# Antibody substitutions against a Mut7-C domain protein

The target was a bacterial ubiquitin Mut7-C domain-containing protein.

Target sequence: MRVQVRLHASLRKYLPPDALDDTVVVELKPGATVADAIAALRIPPNHAKIAVVDGKQSDLEAPLEEGQQLSLFPPLAGGC

Starting antibody Fv, with heavy (HC) and light (LC) chains each numbered sequentially: VH: EVQLVESGGGLIQPGGSLRLSCVVSGFTISKYDMSWIRQAPGKGLEWVSVIFSLGFTFYADSVKGRFTISRDSSQNTLYLQMNSLRAEDTAVYYCARQGPVIDAWGQGTLVTVSS VL: DIQMTQSPSPLSASVGDRVTITCQASQDIDIPVNWYQQKPGKAPKLLIHDDSTLHAGVPSRFSGSGSGTDFTFTISSLQPEDIATYYCQQDVFLPFTFGGGTKVEIK

The two are predicted to dock like this:
Amino acid sequence: MRVQVRLHASLRKYLPPDALDDTVVVELKPGATVADAIAALRIPPNHAKIAVVDGKQSDLEAPLEEGQQLSLFPPLAGGC
Amino acid sequence: EVQLVESGGGLIQPGGSLRLSCVVSGFTISKYDMSWIRQAPGKGLEWVSVIFSLGFTFYADSVKGRFTISRDSSQNTLYLQMNSLRAEDTAVYYCARQGPVIDAWGQGTLVTVSS
Amino acid sequence: DIQMTQSPSPLSASVGDRVTITCQASQDIDIPVNWYQQKPGKAPKLLIHDDSTLHAGVPSRFSGSGSGTDFTFTISSLQPEDIATYYCQQDVFLPFTFGGGTKVEIK
């Protein structure tokens, strides 16, 4: 399945050099989660903890579906 | 050429309100994360707020609940609405383009909060 | 919040000296730190991003390094035009935070 991932702030450094609109398409196995998409982009797990899927905040363990749009944001410091 | 031009600063009494504007050119404001950063006279830099390109916002604890960051993509303009101003809000306020790093700054606009 | 502690501050040196500024993060941020220069009455400008990458147009006498919690900014041979305040910044964790600044002066 294919998911569009948009990266914000310093997370943009994990984009491929030719990414458009700060977005990369990630190919994942069916049933893959937000955390699997983060790992596929080689983002350290503690650097991307705020996720939005199709406009709604999501848990990192939430499964993804074909064609969804995932946005990732920097974590909160000290926010436990 | 990328330019950011702040305006709306001035002298205001404690408890007052101001709205800062930042007109940008050379890029589309809604495609970037945008930040406000302030510097009290003789002091260091303090990040105030960000609006991400998706539209989500975050605030420093010192301004949360009093300041509101917003943008108008049709005017290519960033705003900071500052309410319930305090003496410690006195600073030069910079508009900044927040990409992977802050790579463009405005010239700043001075806000003085004094009785 | 991640505190960024710079030292020394202030710093006095002679023209031609090697100048070293350190920045320490209050926790392991495991990503690079940015460095900014601010001259009096001017907005800050980016010098170094991703620990060691010079921004376009920045002289090669400026360099940066570091990892974990400890980061270093170096001017290999201080020039008169390098008199400024230098700031480190982390942009990994919200809120984004700057160091307190290091004012570099000619002695």
């Amino acid at each position: 399945m294919r998911v569009q991932v948009r990266l914000h702030a310093s997370l943009r450094k994990y984009l491929p050099p030719d990414a458009l609109d700060d977005t990369v398409v990630v190919e994942l196995k069916p049933g893959a989660t937000v955390a699997d998409a983060i790992a596929a982009l080689r983002i350290p797990p503690n650097h991307a903890k705020i996720a939005v899927v199709d406009g709604k905040q999501s848990d990192l363990e939430a499964p993804l579906e074909e064609g969804q749009q995932l946005s990732l944001f920097p974590p909160l410091a000290g926010g436990c | 050429e990328v330019q950011l031009v702040e305006s709306g600063g001035g002298l205001i009494q404690p408890g007052g309100s101001l709205r800062l504007s930042c007109v940008v050119s050379g890029f589309t404001i809604s495609k970037y994360d945008m930040s406000w950063i302030r510097q009290a006279p003789g002091k260091g830099l303090e990040w105030v707020s960000v609006i991400f390109s998706l539209g989500f916002t975050f605030y420093a604890d010192s301004v949360k609940g009093r300041f509101t960051i917003s943008r108008d993509s049709s005017q290519n303009t960033l705003y900071l609405q500052m309410n319930s101003l305090r003496a410690e809000d006195t600073a030069v306020y910079y508009c900044a383009r927040q990409g992977p790093v802050i790579d463009a700054w405005g010239q700043g606009t001075l806000v003085t909060v004094s009785s | 919040d991640i505190q960024m502690t710079q030292s020394p501050s202030p710093l006095s040196a002679s023209v031609g000296d090697r100048v070293t500024i350190t920045c320490q993060a209050s926790q392991d941020i495991d990503i690079p730190v940015n460095w900014y220069q601010q001259k009096p009455g001017k907005a800050p400008k980016l010098l170094i991003h991703d620990d060691s990458t010079l921004h376009a147009g920045v002289p090669s006498r400026f360099s940066g390094s570091g990892s974990g919690t400890d980061f270093t900014f170096t001017i290999s041979s201080l020039q008169p035009e390098d008199i400024a305040t230098y700031y480190c910044q982390q942009d990994v964790f919200l809120p984004f935070t700057f160091g307190g600044g290091t004012k570099v002066e000619i002695k």

All structures and changes in binding described here were predicted by computation, and none was checked by experiment.

## The light chain in CDR-L1 and CDR-L3

The first mutant combined HC S30Q, in CDR-H1, with LC D91T, in CDR-L3. HC Ser30 had only grazed target Arg6, while LC Asp91 had made a backbone hydrogen bond to target Ser10. The mutant came out behind the starting design in the prediction, with no reliable bound structure. A branched threonine may have disturbed the loop that presented this bond, but the two substitutions could not be judged separately.

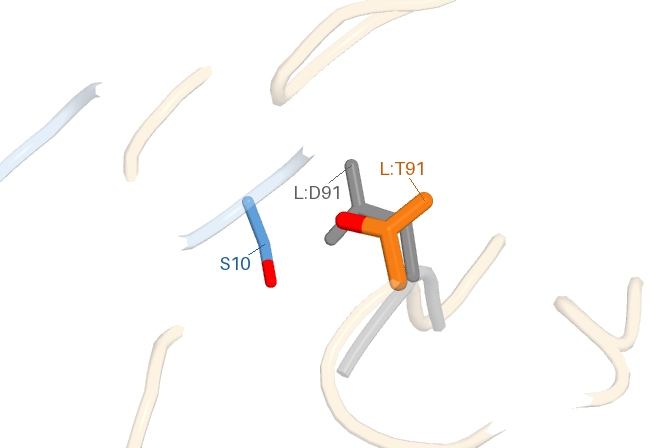
LC D91T beside target Ser10, with the old side chain in gray, the new one in orange and target residues in blue. In every panel, a dashed line is a polar contact in that particular model; only those that persist from model to model count as bonds in the text.

LC P32D replaced a CDR-L1 proline that lay at the margin of target Lys13. The prediction put this mutant behind the starting design, still the current lead, and could not place it confidently on the target. An aspartate near a lysine might seem attractive, but the proline's rigid ring may have mattered more, by holding the loop in shape.

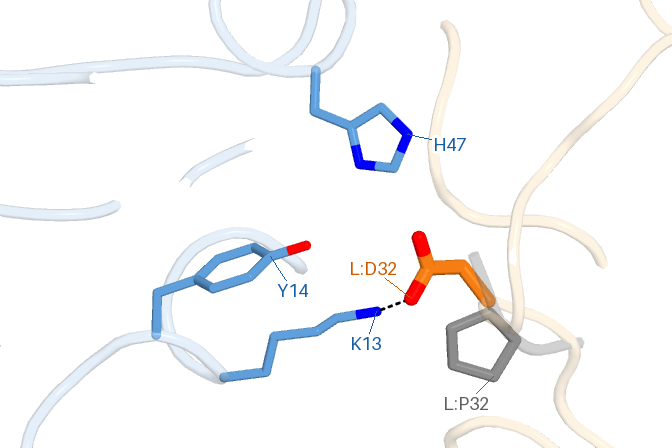
LC P32D with target Lys13, Tyr14 and His47.

LC F93A and LC L94I together altered the part of CDR-L3 that met the target's C-terminal loop. LC Phe93 had packed against target Pro75 and Ala77. LC Leu94 had packed against target Pro74 and Leu76, and its main chain had hydrogen-bonded to those of target Pro75 and Ala77. This mutant also came out behind, its binding mode uncertain. Loss of the aromatic ring, the altered branching at LC position 94, or both could have loosened the fit.

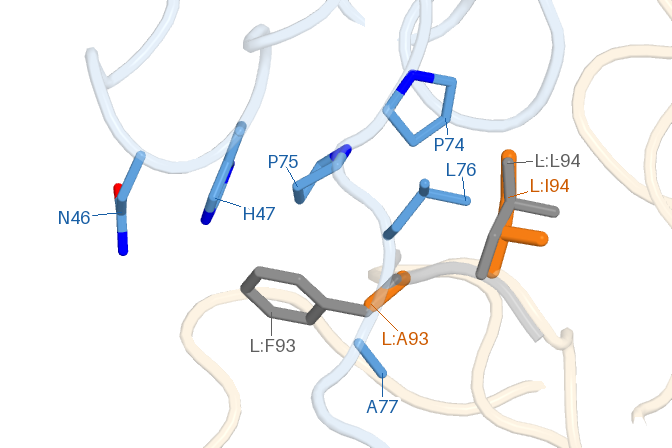
LC F93A and LC L94I with target Asn46, His47 and Pro74 through Ala77.

## Contacts at target Arg12, Phe73 and the C-terminal loop

The next mutant carried HC D33E and HC F56T. In CDR-H1, HC Asp33 had formed a salt bridge with target Arg12 and a hydrogen bond to the backbone of target Ala9. In CDR-H2, HC Phe56 had covered the target strand residues Val52 and Phe73. In the prediction the pair came out behind the current lead, and no dependable complex emerged. Glutamate kept the charge but may have reached too far, while threonine offered less nonpolar surface. Either could have been responsible.

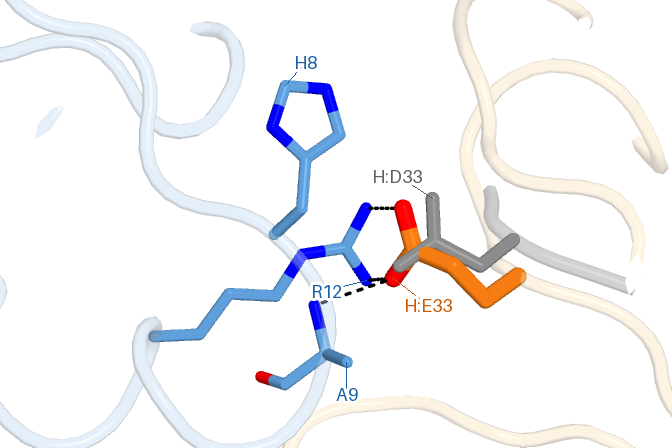
HC D33E with target His8, Ala9 and Arg12.

LC L94I was then made alone, at the leucine that had lain along target Pro74 through Ala77. It came out behind, again without a trustworthy bound structure, so this substitution was sufficient for a predicted loss. Isoleucine is the same size as leucine but branches closer to the backbone, where it may have hindered the main-chain pairing with the target.

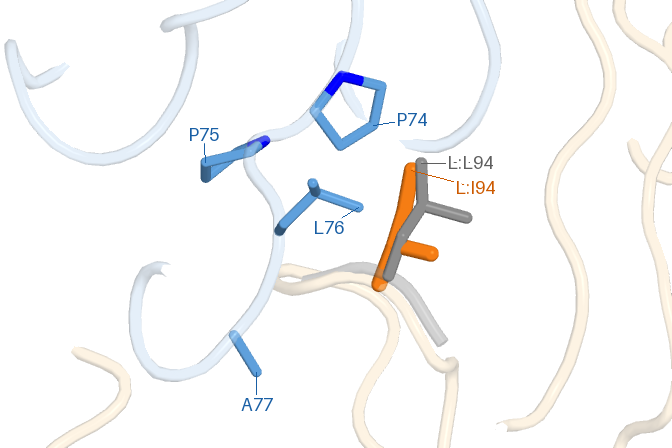
LC L94I against target Pro74, Pro75, Leu76 and Ala77.

HC P100K changed a CDR-H3 proline that had rested on target Arg12, in a helix. This mutant came out far ahead in the prediction and became the current lead. HC Lys100 packed against both target Arg12 and Lys13, and new backbone hydrogen bonds joined HC Gly99 to target Arg12 and HC Leu54 to target His8.

Charge attraction could hardly explain a lysine's success beside basic residues. More probably, its long hydrocarbon stem supplied packing, while removal of the proline let the loop settle against the helix.

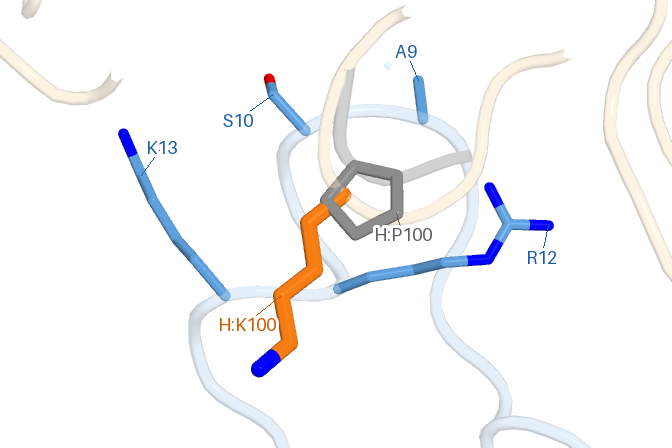
HC P100K with target Ala9, Ser10, Arg12 and Lys13.

## CDR-H2 and the target strands

On the HC Lys100 background, HC F56M and HC F58M replaced two aromatic residues. HC Phe56 had contacted target Val52 and Phe73, and HC Phe58 had contacted target Leu76. The double mutant came out ahead and was carried forward as the current lead. HC Met56 kept the contact with target Phe73 and exchanged Val52 for Ile50, while HC Met58 stayed on target Leu76. Flexible, nonpolar methionines may have followed this greasy surface better than rigid rings, although neither substitution was tested alone.

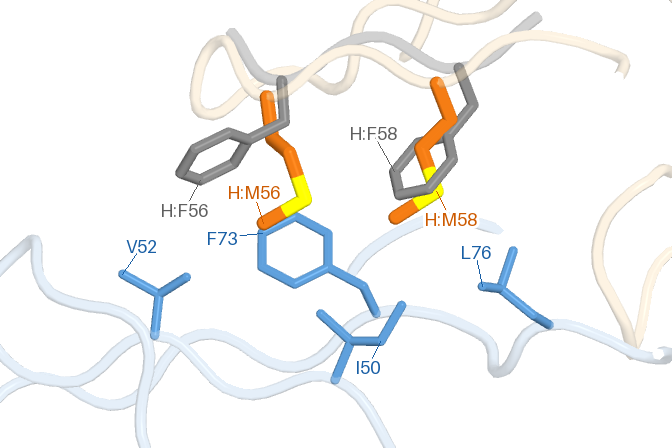
HC F56M and HC F58M with target Ile50, Val52, Phe73 and Leu76.

HC S53Q was paired with HC L54F. HC Ser53 had hydrogen-bonded to target Arg6 and His8, while HC Leu54 had packed on target His8 and Phe73 and made its backbone bond to His8. The prediction left this mutant far behind the current lead. HC Gln53 merely brushed target Arg6, His8, Arg12 and Asp22. HC Phe54 packed on target Val52 and Phe73 but no longer engaged His8. The larger side chains had probably displaced the loop from its hydrogen-bonding partners.

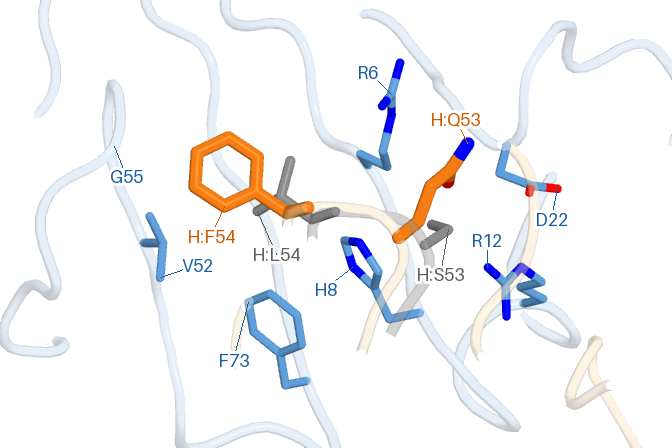
HC S53Q and HC L54F with target Arg6, His8, Arg12, Asp22, Val52 and Phe73.

Another mutant, HC S53R with HC L54I, changed the same serine and leucine around target Arg6, His8 and Phe73. It came out behind the current lead. HC Arg53 formed salt bridges with target Asp21 and Asp22, but also brought its positive charge close to target Arg6. HC Ile54 packed on target His8, Val52 and Phe73. The original hydrogen bonds from both positions were gone, and the new salt bridges apparently did not make up for that loss and the likely repulsion.

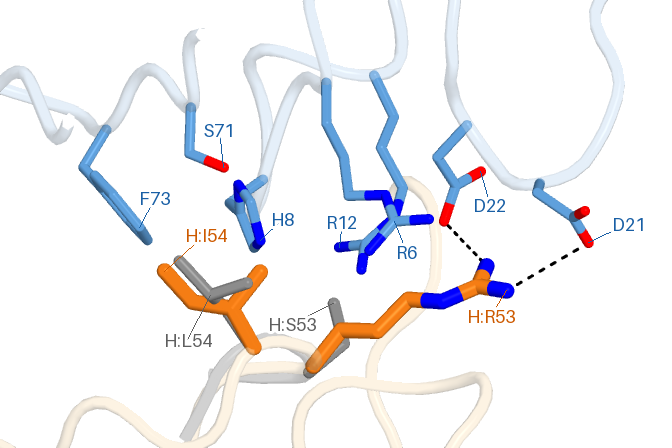
HC S53R and HC L54I with target Arg6, His8, Arg12, Asp21, Asp22 and Phe73.

## CDR-H3 and the light-chain loops

HC G99D and LC D30S were introduced together. HC Gly99 had made a backbone hydrogen bond to target Arg12, and LC Asp30 had only skimmed target His47. The mutant came out level in the prediction, and the current lead was retained. HC Asp99 preserved the backbone bond and added a salt bridge to target Arg12, but sat near the like-charged target Asp22, so attraction and repulsion may have cancelled. LC Ser30 remained just as peripheral as the aspartate.

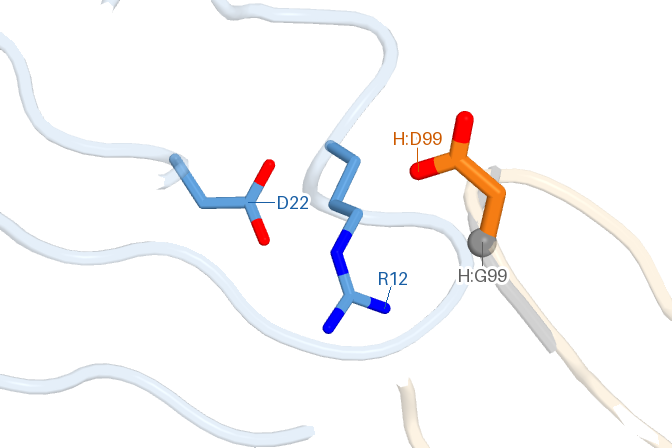
HC G99D with target Arg12 and Asp22.

LC F93N exchanged the ring that had packed on target Pro75 and Ala77 for a small polar amide. The mutant came out far behind. LC Asn93 retained only the contact with target Ala77. Elsewhere, HC Phe52 lost its packing on target Pro74, LC Ile2 on target Ala77, and LC Val92 on target His47, although HC Leu54 gained target Val52. These scattered changes suggested that the phenylalanine had helped seat both chains on the target.

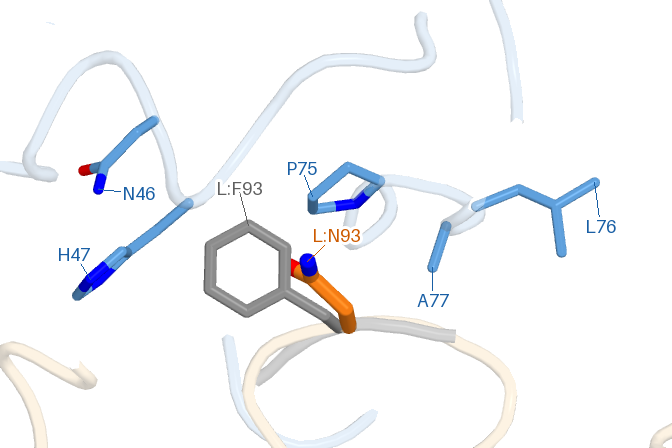
LC F93N with target Asn46, His47, Pro75, Leu76 and Ala77.

## The center and rim of the interface

HC F52V was combined with LC D50S, in CDR-L2. HC Phe52 had nestled among target His8, Phe73 and Pro74, whereas LC Asp50 had made only glancing contact with target Lys13. The prediction placed the mutant far behind the current lead and gave it no convincing orientation. A valine too small to span those target rings was the likelier cause, but removal of an acid near target Lys13 may also have contributed.

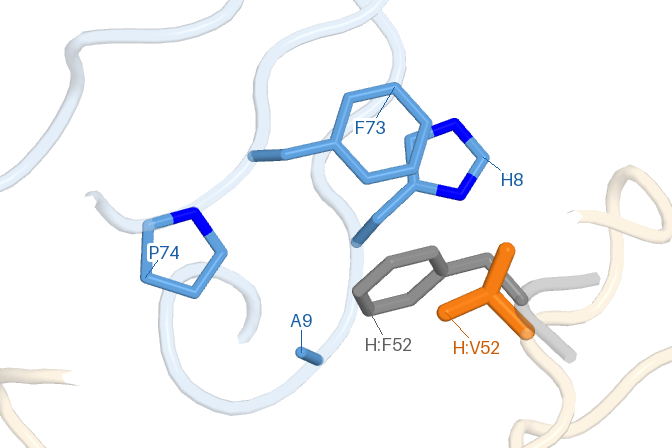
HC F52V with target His8, Ala9, Phe73 and Pro74.

HC S53T added a methyl group to the serine that had bonded to target Arg6 and His8. This mutant came out behind. HC Thr53 kept those hydrogen bonds, but HC Leu54 lost its backbone bond to target His8 while gaining contact with target Val52. HC Phe52 and LC Phe96 both lost their packing on target Pro74. Even this little extra bulk seemed to shift the surrounding fit, consistent with the other mutants that enlarged HC position 53.

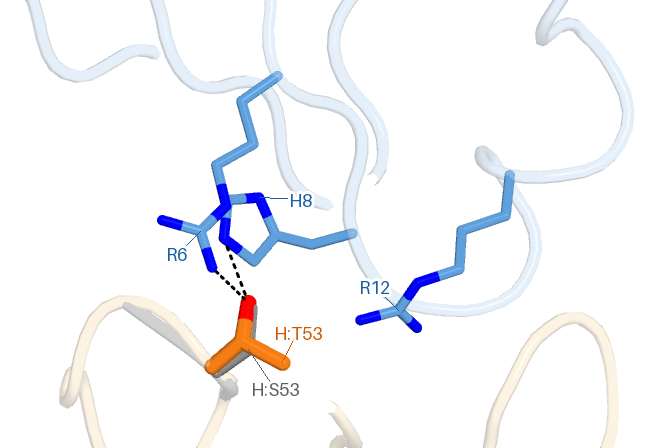
HC S53T with target Arg6, His8 and Arg12.

HC Y32K, in CDR-H1, accompanied LC L94F. HC Tyr32 had just reached target Arg12, and LC Leu94 had provided packing and main-chain bonds along target Pro74 through Ala77. The pair came out far behind in the prediction, with the binding geometry unresolved. Phenylalanine may have crowded a site that had not accommodated isoleucine either, and lysine may have repelled target Arg12. Their separate effects remained unknown.

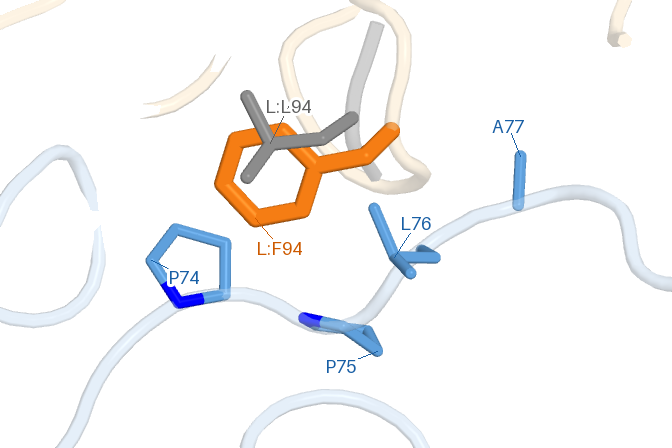
LC L94F with target Pro74 through Ala77, the mutant laid onto the pose of the earlier design.

LC I31S altered a CDR-L1 residue that, in the current lead, only lightly touched target His47. The mutant came out about even and was not carried forward. LC Ser31 made a hydrogen bond to target Lys13. At this probably exposed edge, such a bond may have been worth little more than the bonds to water it replaced.

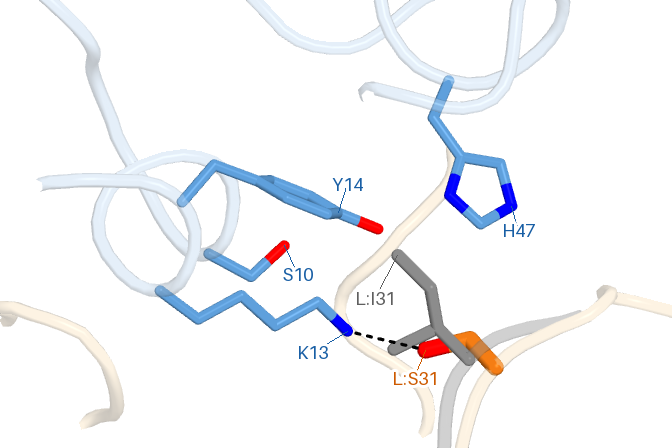
LC I31S with target Ser10, Lys13, Tyr14 and His47.

## The complete interface

The best design carried HC P100K, HC F56M and HC F58M, with the light chain unchanged. It came out far ahead of the starting antibody in the prediction, and its interface was modelled with confidence.

Final sequence: VH: EVQLVESGGGLIQPGGSLRLSCVVSGFTISKYDMSWIRQAPGKGLEWVSVIFSLGMTMYADSVKGRFTISRDSSQNTLYLQMNSLRAEDTAVYYCARQGKVIDAWGQGTLVTVSS VL: DIQMTQSPSPLSASVGDRVTITCQASQDIDIPVNWYQQKPGKAPKLLIHDDSTLHAGVPSRFSGSGSGTDFTFTISSLQPEDIATYYCQQDVFLPFTFGGGTKVEIK

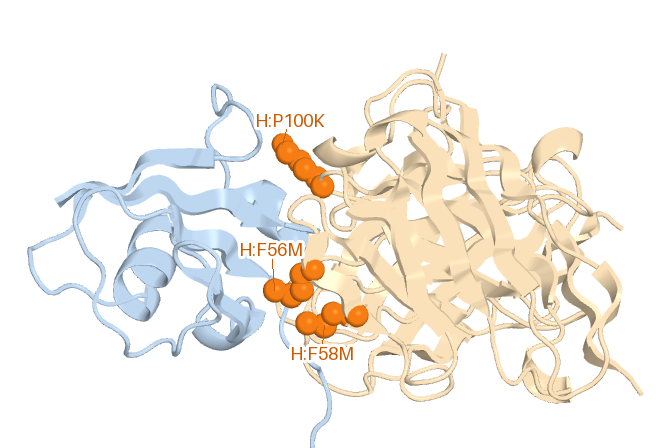
The final complex, with the target in pale blue, the antibody in pale orange and the side chains that differed from the start as orange spheres.

The predictions favored nonpolar coverage of the target's strands and C-terminal loop. Aromatic HC Phe52 lay against target His8, Phe73 and Pro74, and flexible methionines at HC 56 and 58 covered target Ile50, Phe73 and Leu76. Along target Pro74 through Ala77, the preferred residues were a large hydrophobic ring at LC 93 and leucine, with its main-chain pairing, at LC 94.

On the polar side, the predictions favored a small serine at HC 53 for target Arg6 and His8, next to HC Leu54 and its backbone bond. The best design kept HC Asp33 for target Ala9 and Arg12, and LC Asp91 for target Ser10. The largest predicted gain came from a long, flexible lysine at HC 100, lying along target Arg12 and Lys13.

The changes to avoid, by these predictions, were extra bulk at HC 53, a small polar residue at LC 93, branching near the backbone at LC 94, and aspartate in place of LC Pro32. Mutants that added a salt bridge beside a like charge, or a hydrogen bond at the rim, brought no predicted advantage.